# Side-chain replacements in a minibinder against a Blautia AraC family regulator

The target was an AraC family transcriptional regulator from Blautia, possibly just one domain of it. The site lay on helices and loops toward its N-terminal end, and the binder was a 71-residue minibinder with two helices facing it.

Target sequence: MLGAIPGGLDIEKTYQLIDLYVQECERMQTIESVKSLQYAMIQDFCRRTGDIRIPEGISSEVYSCMNYIRGHINEPINIEDVAKQIHRSSSYTMKCFKDELGINMGAYITRCKLEEAKSLLTYSDKSLAEIADYLCFSSQSYFQNVFKKKYNVTPMQYRKQTQHLQNTQ

Starting binder: SARARLEARALREGKQVFKDTAYELLDIEAEHKRGRPDDPESRERFKRRTEAAYGRGARKINEIIAELRAQ

The two are predicted to dock like this:
């Protein structure tokens, strides 16, 4: 039996899914219903693939904020820019983000940067200072502290472990 | 009425954005299946492209709604 990824990416089944959503879209009477349907479509599409997970129970607005953050981790991210993605105030956006995801937006931004840092430590020769600068951390010291807190190893320890494994293969 | 025409235009534009996004997703999956879909890098690329396509469409629809509400 194929896993969700191989069986869920059958192009004919995906065409049928998309065609059903486009037909339903044509019956919509308000722009708000089109917006809701678009979110339902992406949730259904991602569920079929198994490689893309949208957290259950989050709004389309919070999901849009998550996507913006992930796409801009190598740039300064301020809350006003995130809120502009959904045309809401910064206060509203931060509250919805926290209420739905259970962590504040700043913590989510840091998490995303740390995930990218792991990739940079494994697959690049960037120094720790260069990584901290590239990901817009306030300092190398802060980067090292949050990395160790999250992963229980220092960035340099992580690099040695992952590059060692690549060298033995 | 003028209001009804604004709402009808916003709806037509929103439906077009929806369809553009929908067919973009289909193209992204088709390209992914033609490549190496089991490769971890290919899976990550598929995820990024899918999320970006939805993000562009969602932003456009939100923009249409905001403009309609401002009228």
């Amino acid at each position: 039996m194929l896993g969700a990824i191989p069986g869920g990416l059958d192009i004919e089944k995906t065409y049928q899914l998309i065609d059903l959503y486009v037909q339903e879209c044509e019956r919509m009477q308000t722009i708000e219903s089109v917006k809701s349907l678009q979110y339902a479509m992406i949730q259904d599409f991602c569920r079929r693939t198994g490689d893309i997970r949208i957290p259950e129970g989050i709004s389309s607005e919070v999901y849009s904020c998550m996507n913006y953050i992930r796409g801009h981790i190598n740039e300064p991210i301020n809350i006003e820019d995130v809120a502009k993605q959904i045309h809401r105030s910064s206060s509203y956006t931060m509250k919805c983000f926290k209420d739905e995801l259970g962590i504040n937006m700043g913590a989510y931004i840091t998490r995303c940067k740390l995930e990218e840092a792991k990739s940079l430590l494994t697959y690049s020769d960037k120094s720790l200072a260069e990584i901290a600068d590239y990901l817009c951390f306030s300092s190398q010291s802060y980067f090292q502290n949050v990395f160790k807190k999250k992963y229980n190893v220092t960035p340099m320890q992580y690099r040695k472990q992952t590059q060692h494994l690549q060298n033995t293969q | 009425s003028a209001r009804a025409r604004l709402e009808a235009r916003a709806l037509r534009e929103g439906k077009q954005v929806f369809k553009d996004t929908a067919y973009e997703l289909l193209d992204i999956e088709a390209e992914h299946k033609r490549g190496r879909p089991d490769d971890p890098e290919s899976r990550e690329r598929f995820k990024r492209r899918t999320e970006a396509a939805y993000g562009r469409g969602a932003r456009k629809i939100n923009e249409i709604i905001a403009e309609l509400r401002a009228q």

All structures and effects on binding here were computed from a model of the interface, and none was measured. Each variant was built on and compared with the reference, meaning the best design up to that point.

## The loop and the two helical faces

The predicted effect of A22L/D38Y on binding was neutral. Binder Leu22 lay against target Met41, as alanine had. In the binder's loop, Asp38 had lacked a steady partner, whereas Tyr38 reached target Ile52, Ile54, Tyr63 and Asn67 and hydrogen-bonded to Arg70. The pose shifted and helix 1 lost some packing, which may have cancelled any gain. Neither replacement was kept.

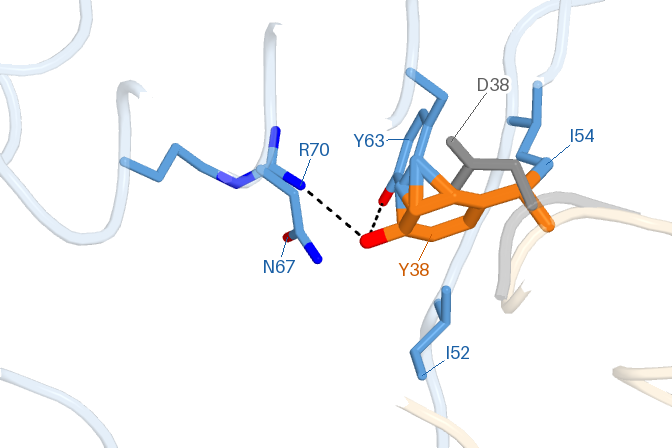
D38Y near target Ile52, Tyr63 and Arg70, with the old side chain gray, the new one orange and target residues blue. Each close-up shows one of several predicted models, with close polar atoms joined by dashes; the text follows the consensus of the predictions, so the two can differ.

As a result of Y54R, predicted affinity increased. Tyr54, on binder helix 2, had rested against target Gln38, Tyr39, Ile42 and Tyr63, while arginine retained only Ile42. Elsewhere, binder Arg69 gained a salt bridge to target Glu32. Perhaps a flexible side chain let the helix settle better than a rigid ring did, though the contacts gave no firm explanation. This variant became the reference.

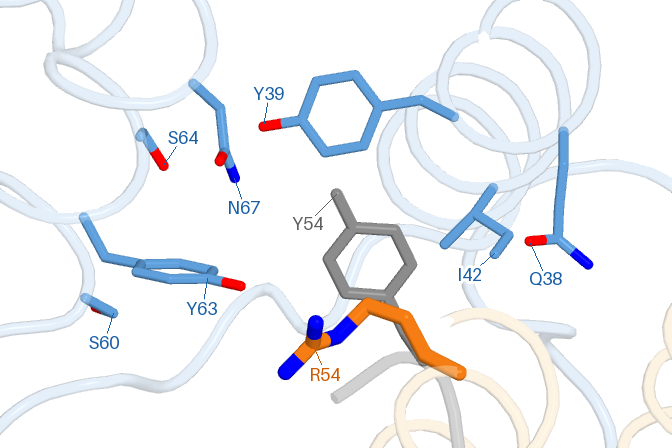
Y54R beside target Gln38, Tyr39, Ile42 and Tyr63.

Set against that reference, L25V/L26M came out far worse in the prediction. Binder position 25 still touched target Phe45, and Met26 kept Tyr15 and Ile18 but lost Thr14. Binder Phe46 and Thr50 also came away from Phe45. Shorter, branched valine and flexible methionine may have fitted this surface less well than the leucines, but their effects could not be separated. Both leucines stayed.

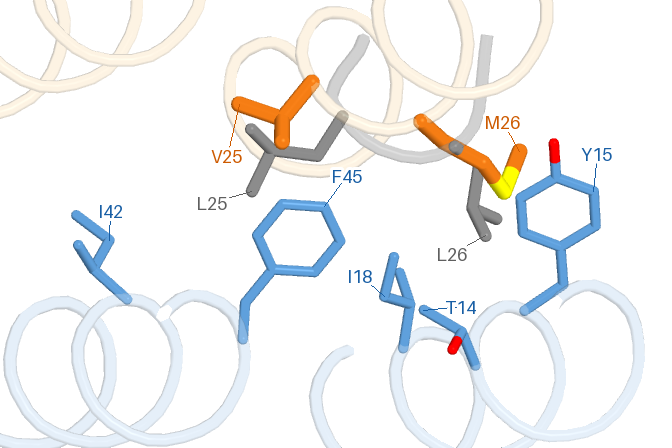
L25V and L26M with target Thr14, Tyr15, Ile18 and Phe45.

For binding the target, K15E/L25E/R54E left the binder predicted to be on par with the reference. Binder Glu15 kept target Cys25 but lost the lysine's hydrogen bonds to the Glu26 and Met28 backbone. Glu25 only grazed Ile42 and Phe45, while Glu54 stayed on Ile42 and formed a salt bridge with target Arg53. That bridge may have offset the losses, and the tie suggested that position 54 need not be positive. The set was not carried forward.

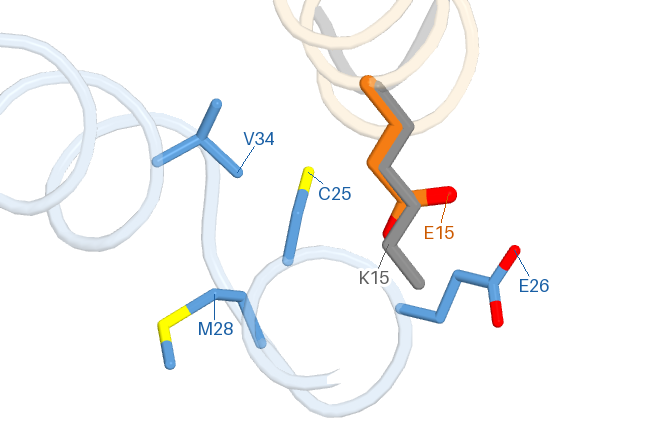
K15E near target Cys25, Glu26 and Met28.

## Around target Ile11, Thr14 and Phe45

Next came K33L/R49K/T50V, whose predicted binding was stronger than the reference's. Binder Lys33 had only brushed target Pro6, Gly7 and Gly8, whereas leucine settled against Ile11 and Ile52. Val50 touched Phe45 as threonine had, but without a hydroxyl to bury, and position 49 had no steady partner either way. Better nonpolar matching was a plausible cause, though no replacement was tested alone. All three entered the reference.

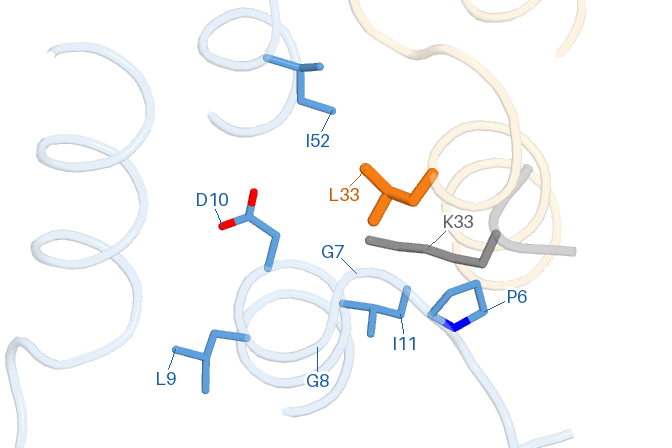
K33L with target Pro6, Gly7, Gly8, Ile11 and Ile52.

When E29I was modeled, the complex was about as stable as before. Binder Glu29 had touched target Ile11, Thr14 and Phe45 and hydrogen-bonded to Thr14. Isoleucine kept the packing on Thr14 and Phe45 without that bond, while binder Phe46 and Val50 lost Phe45. Removing a charge from these largely nonpolar surroundings may have balanced the losses. Glu29 stayed.

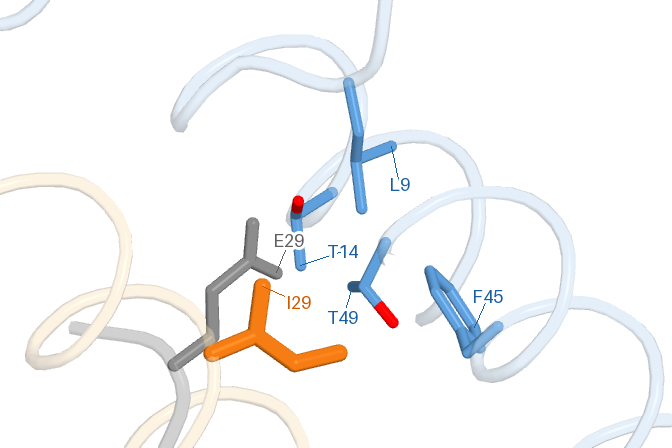
E29I beside target Thr14 and Phe45.

The computed effect of A22L/E29Q was detrimental. Binder Leu22 touched target Ile18 and Met41, like alanine. Gln29 lay against Phe45 and Thr49 but lost Ile11 and Thr14, hydrogen bond included. Binder Phe18 and Tyr23 also left target Val22, as they had in the earlier variant carrying Leu22, so the larger residue may have nudged the helix. Neither replacement could be singled out, and both were dropped.

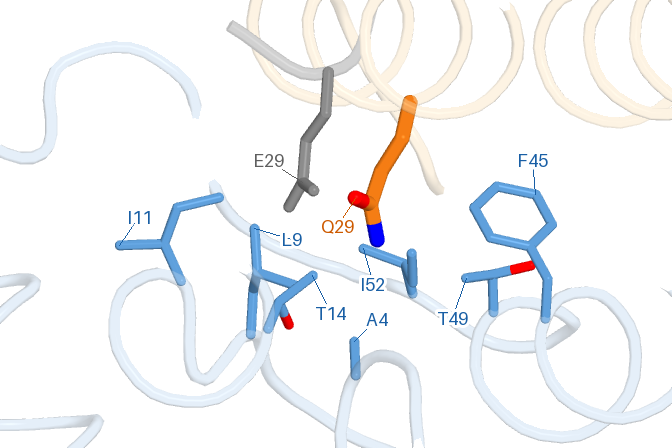
E29Q with target Ile11, Thr14, Phe45 and Thr49.

## The face of helix 1 and its surroundings

With F18S/E29L, predicted affinity decreased. Binder Phe18 had nestled among target Tyr21, Val22, Cys25, Val34, Leu37, Gln38 and Met41, a pocket that small, polar serine hardly reached. Leu29 lay against Thr14, Phe45 and Thr49. Since isoleucine had been tolerated at 29, the emptied pocket was the likelier cause. The reference was unchanged.

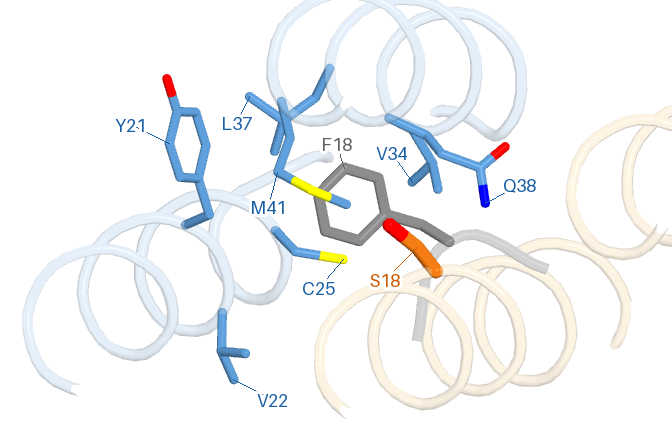
F18S among target Tyr21, Cys25, Val34, Leu37 and Met41.

A22E/D27E was computed to be worse than the reference. Binder Glu22 kept target Ile18 but lost Met41, and Phe18 and Tyr23 again left target Val22. Position 27 went from a glancing touch on target Met1 to no steady contact. A carboxylate in the hydrophobic space around position 22 was the more probable liability, and the pair was discarded.

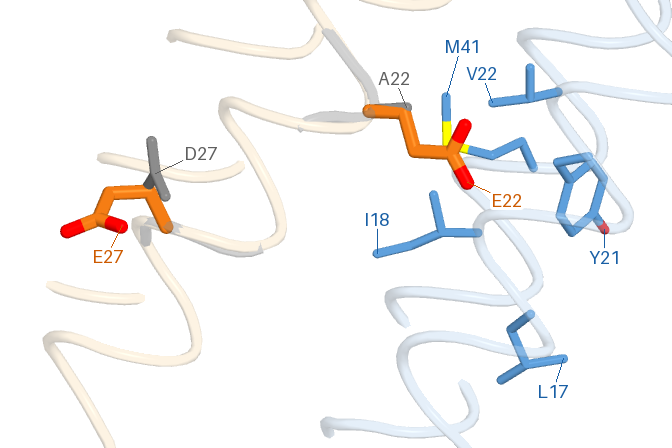
A22E and D27E, with target Ile18, Tyr21, Val22 and Met41 drawn.

In binding terms, Q16R/R45E was expected to match the reference. Neither binder position held a steady target contact before or after, which probably explained why changing their charges mattered so little. They were not retained.

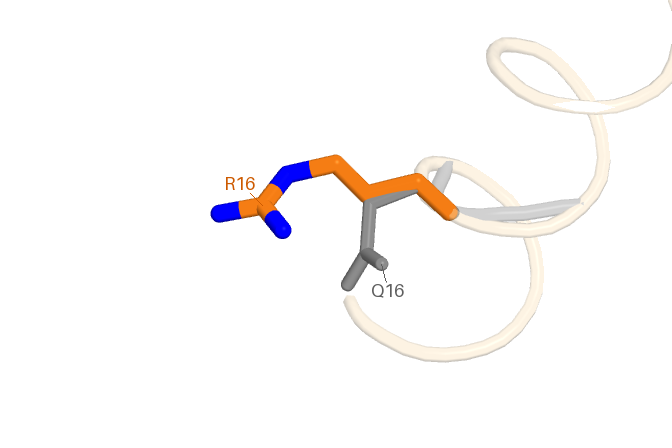
Q16R, with no target residue close enough to draw.

For the A10L variant, predicted binding was level with the reference's. Alanine and leucine alike only skimmed target Ile31, so the extra hydrophobic bulk apparently found nothing to fill. Ala10 remained.

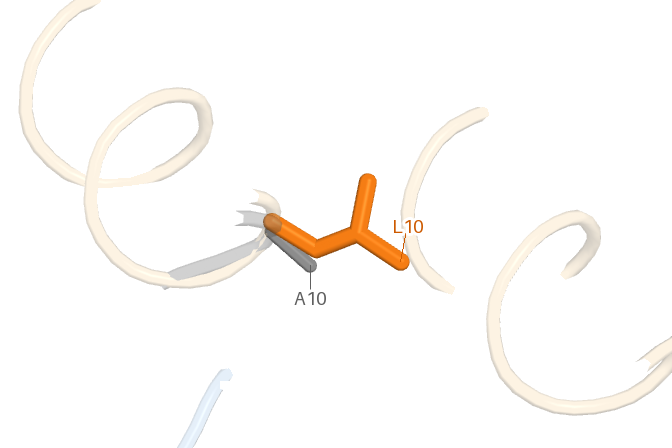
A10L, with no target residue near enough to be shown.

## Target Phe45 and the N-terminal loop

Modeling V50I left the complex's stability essentially unaffected. Both binder side chains rested on target Phe45, and isoleucine's extra carbon found no new partner. Valine seemed sufficient and was kept.

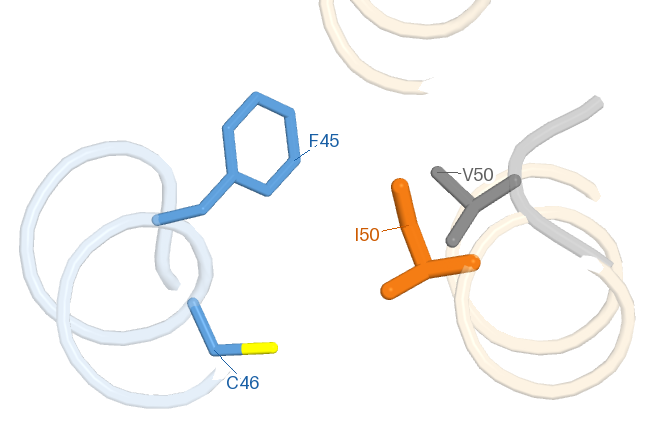
V50I beside target Phe45 and Cys46.

The predicted effect of E13Q/E29R was favorable. Binder position 13 had no steady contact with either side chain. Arg29 gave up glutamate's Ile11 contact and Thr14 hydrogen bond, but lay along target Thr14, Phe45 and Thr49 and hydrogen-bonded to the backbone of Gly7 and Leu9. Binder Arg43 also gained packing on Pro6 and a salt bridge to Asp51.

Arginine can pack with its long stem while its tip donates hydrogen bonds to exposed loop carbonyls, a reach the other residues tried at 29 lacked. That made it the likely contributor, although it was not tested alone. The pair entered the reference.

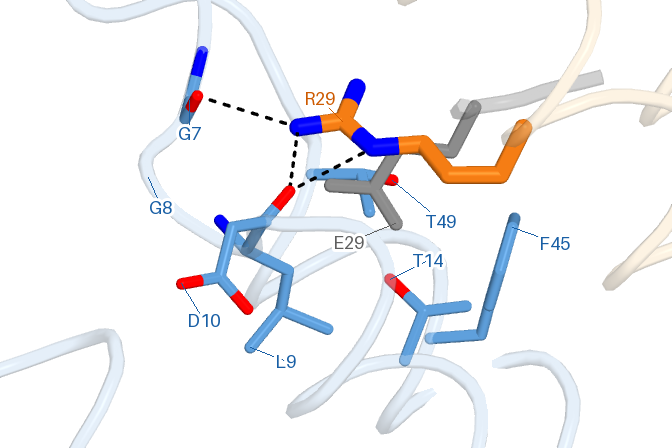
E29R with target Gly7, Leu9, Thr14, Phe45 and Thr49.

## Around target Cys25 and Gln29

Following K15M/F18H, predicted affinity fell sharply. Binder Met15 touched target Cys25 and Glu26 but could not make lysine's hydrogen bonds to the backbone. His18 hydrogen-bonded to the Tyr21 backbone and kept most of the pocket, losing Val34. Binder Arg43 also lost Pro6 and Asp51. Because an earlier variant had tolerated losing the Lys15 bonds, the smaller, more polar ring was the stronger suspect, though this was not isolated. Both were dropped.

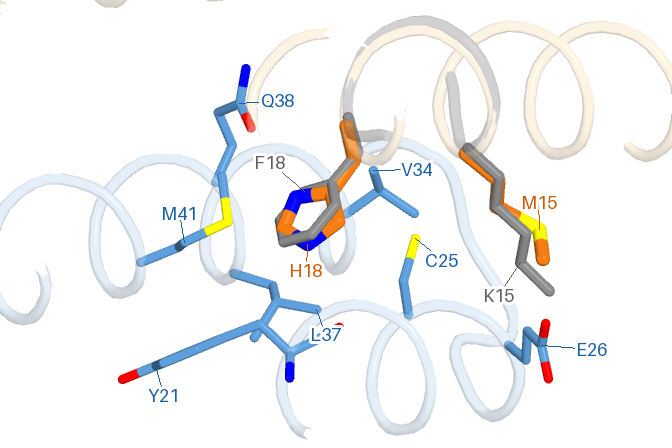
K15M and F18H with target Tyr21, Cys25, Glu26, Val34 and Met41.

K15R and the reference came out equivalent in the prediction. Binder Arg15 preserved the hydrogen bonds to the backbone of target Glu26 and Met28, losing only the packing on Met28. Either long donor seemed to serve, and lysine stayed.

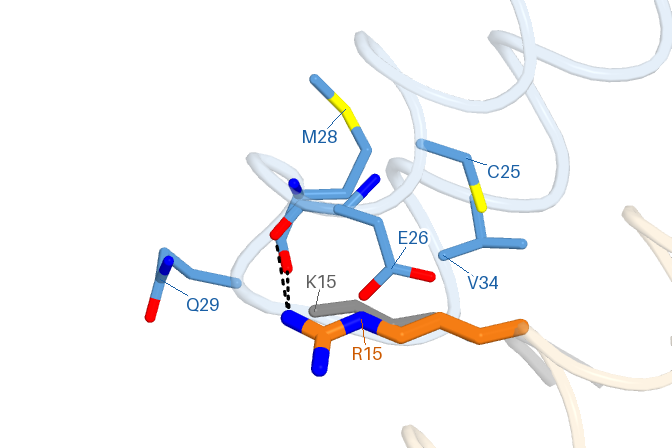
K15R beside target Cys25, Glu26 and Met28.

As a binding partner, L11V/R43N was predicted to be on par with the reference. Binder Val11 covered target Gln29 and Thr30 as leucine had. Asn43 lost all of arginine's contacts with Ala4, Pro6 and Asp51, including a backbone hydrogen bond and the salt bridge. Those interactions apparently contributed little, perhaps because water competed for them. Neither replacement was adopted.

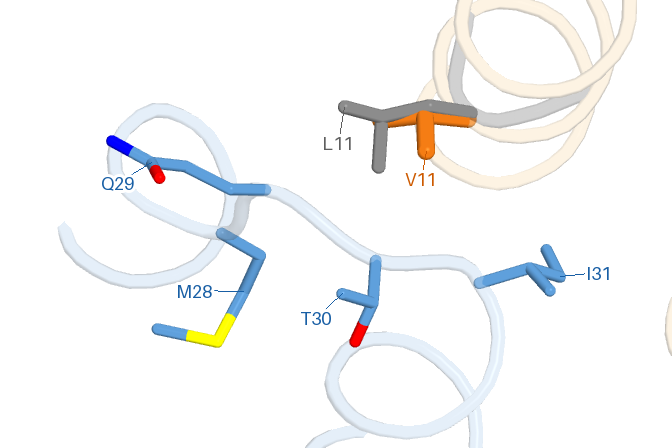
L11V next to target Gln29, Thr30 and Ile31.

The F18W/D38N variant had far weaker predicted binding than the reference. Binder Trp18 touched the same pocket residues as phenylalanine, but Tyr23 lost target Ile18 and Val22, and Leu25 lost Ile18. In the loop, Asn38 traded target Pro6 for packing and a backbone hydrogen bond at Ile54. The larger ring may have levered helix 1 away, although the loop replacement could also have contributed. Both were discarded.

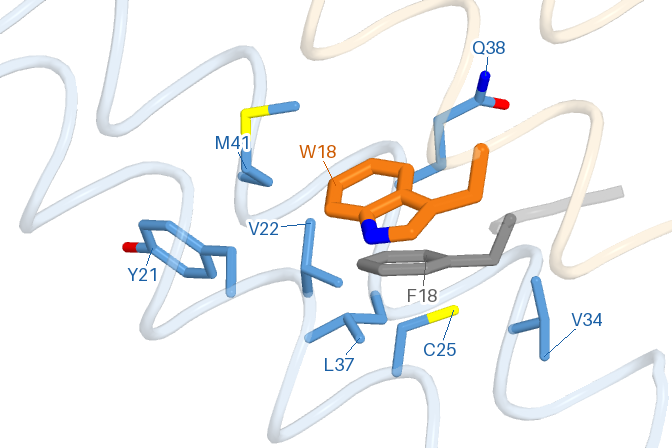
F18W among target Tyr21, Cys25, Val34, Leu37 and Met41.

## What the predictions favored at this site

The best design overall carried E13Q/E29R/K33L/R49K/T50V/Y54R. It was predicted to bind far better than the starting binder, with a confidently modeled interface.

Final binder: SARARLEARALRQGKQVFKDTAYELLDIRAEHLRGRPDDPESRERFKRKVEAARGRGARKINEIIAELRAQ

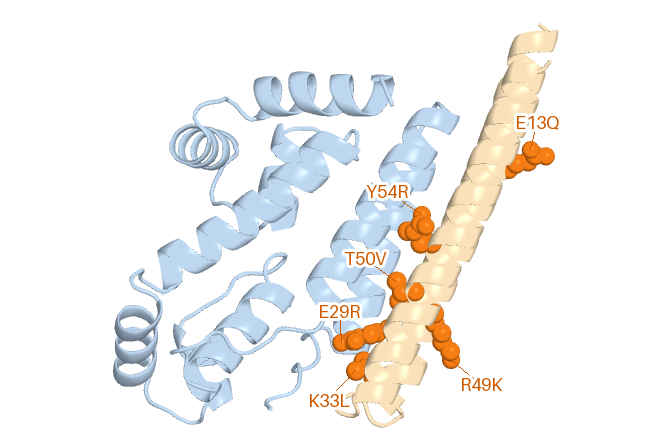
The final complex, with the target pale blue, the binder pale orange and side chains that differ from the start as orange spheres.

The predictions favored a hydrophobic stripe along binder helix 1. Phe18 filled the pocket bounded by target Tyr21, Cys25, Val34, Leu37 and Met41, with small Ala22 against Met41 and Leu25 and Leu26 continuing toward Phe45 and Tyr15. The better designs added leucine at 33 beside target Ile11 and arginine at 29 reaching the Gly7 and Leu9 backbone. On helix 2, they had valine at 50 against Phe45, where isoleucine did as well, and arginine rather than tyrosine at 54 beside Ile42.

Lysine or arginine suited binder position 15, while the replacements at 10, 11, 16, 43 and 45 made little predicted difference. The things to avoid, all inferred from combined replacements, were a smaller, more polar or bulkier residue at 18, a glutamate at 22, and the valine and methionine pair at 25 and 26. Above all, the predictions favored keeping helix 1 closely seated on the target's hydrophobic surface.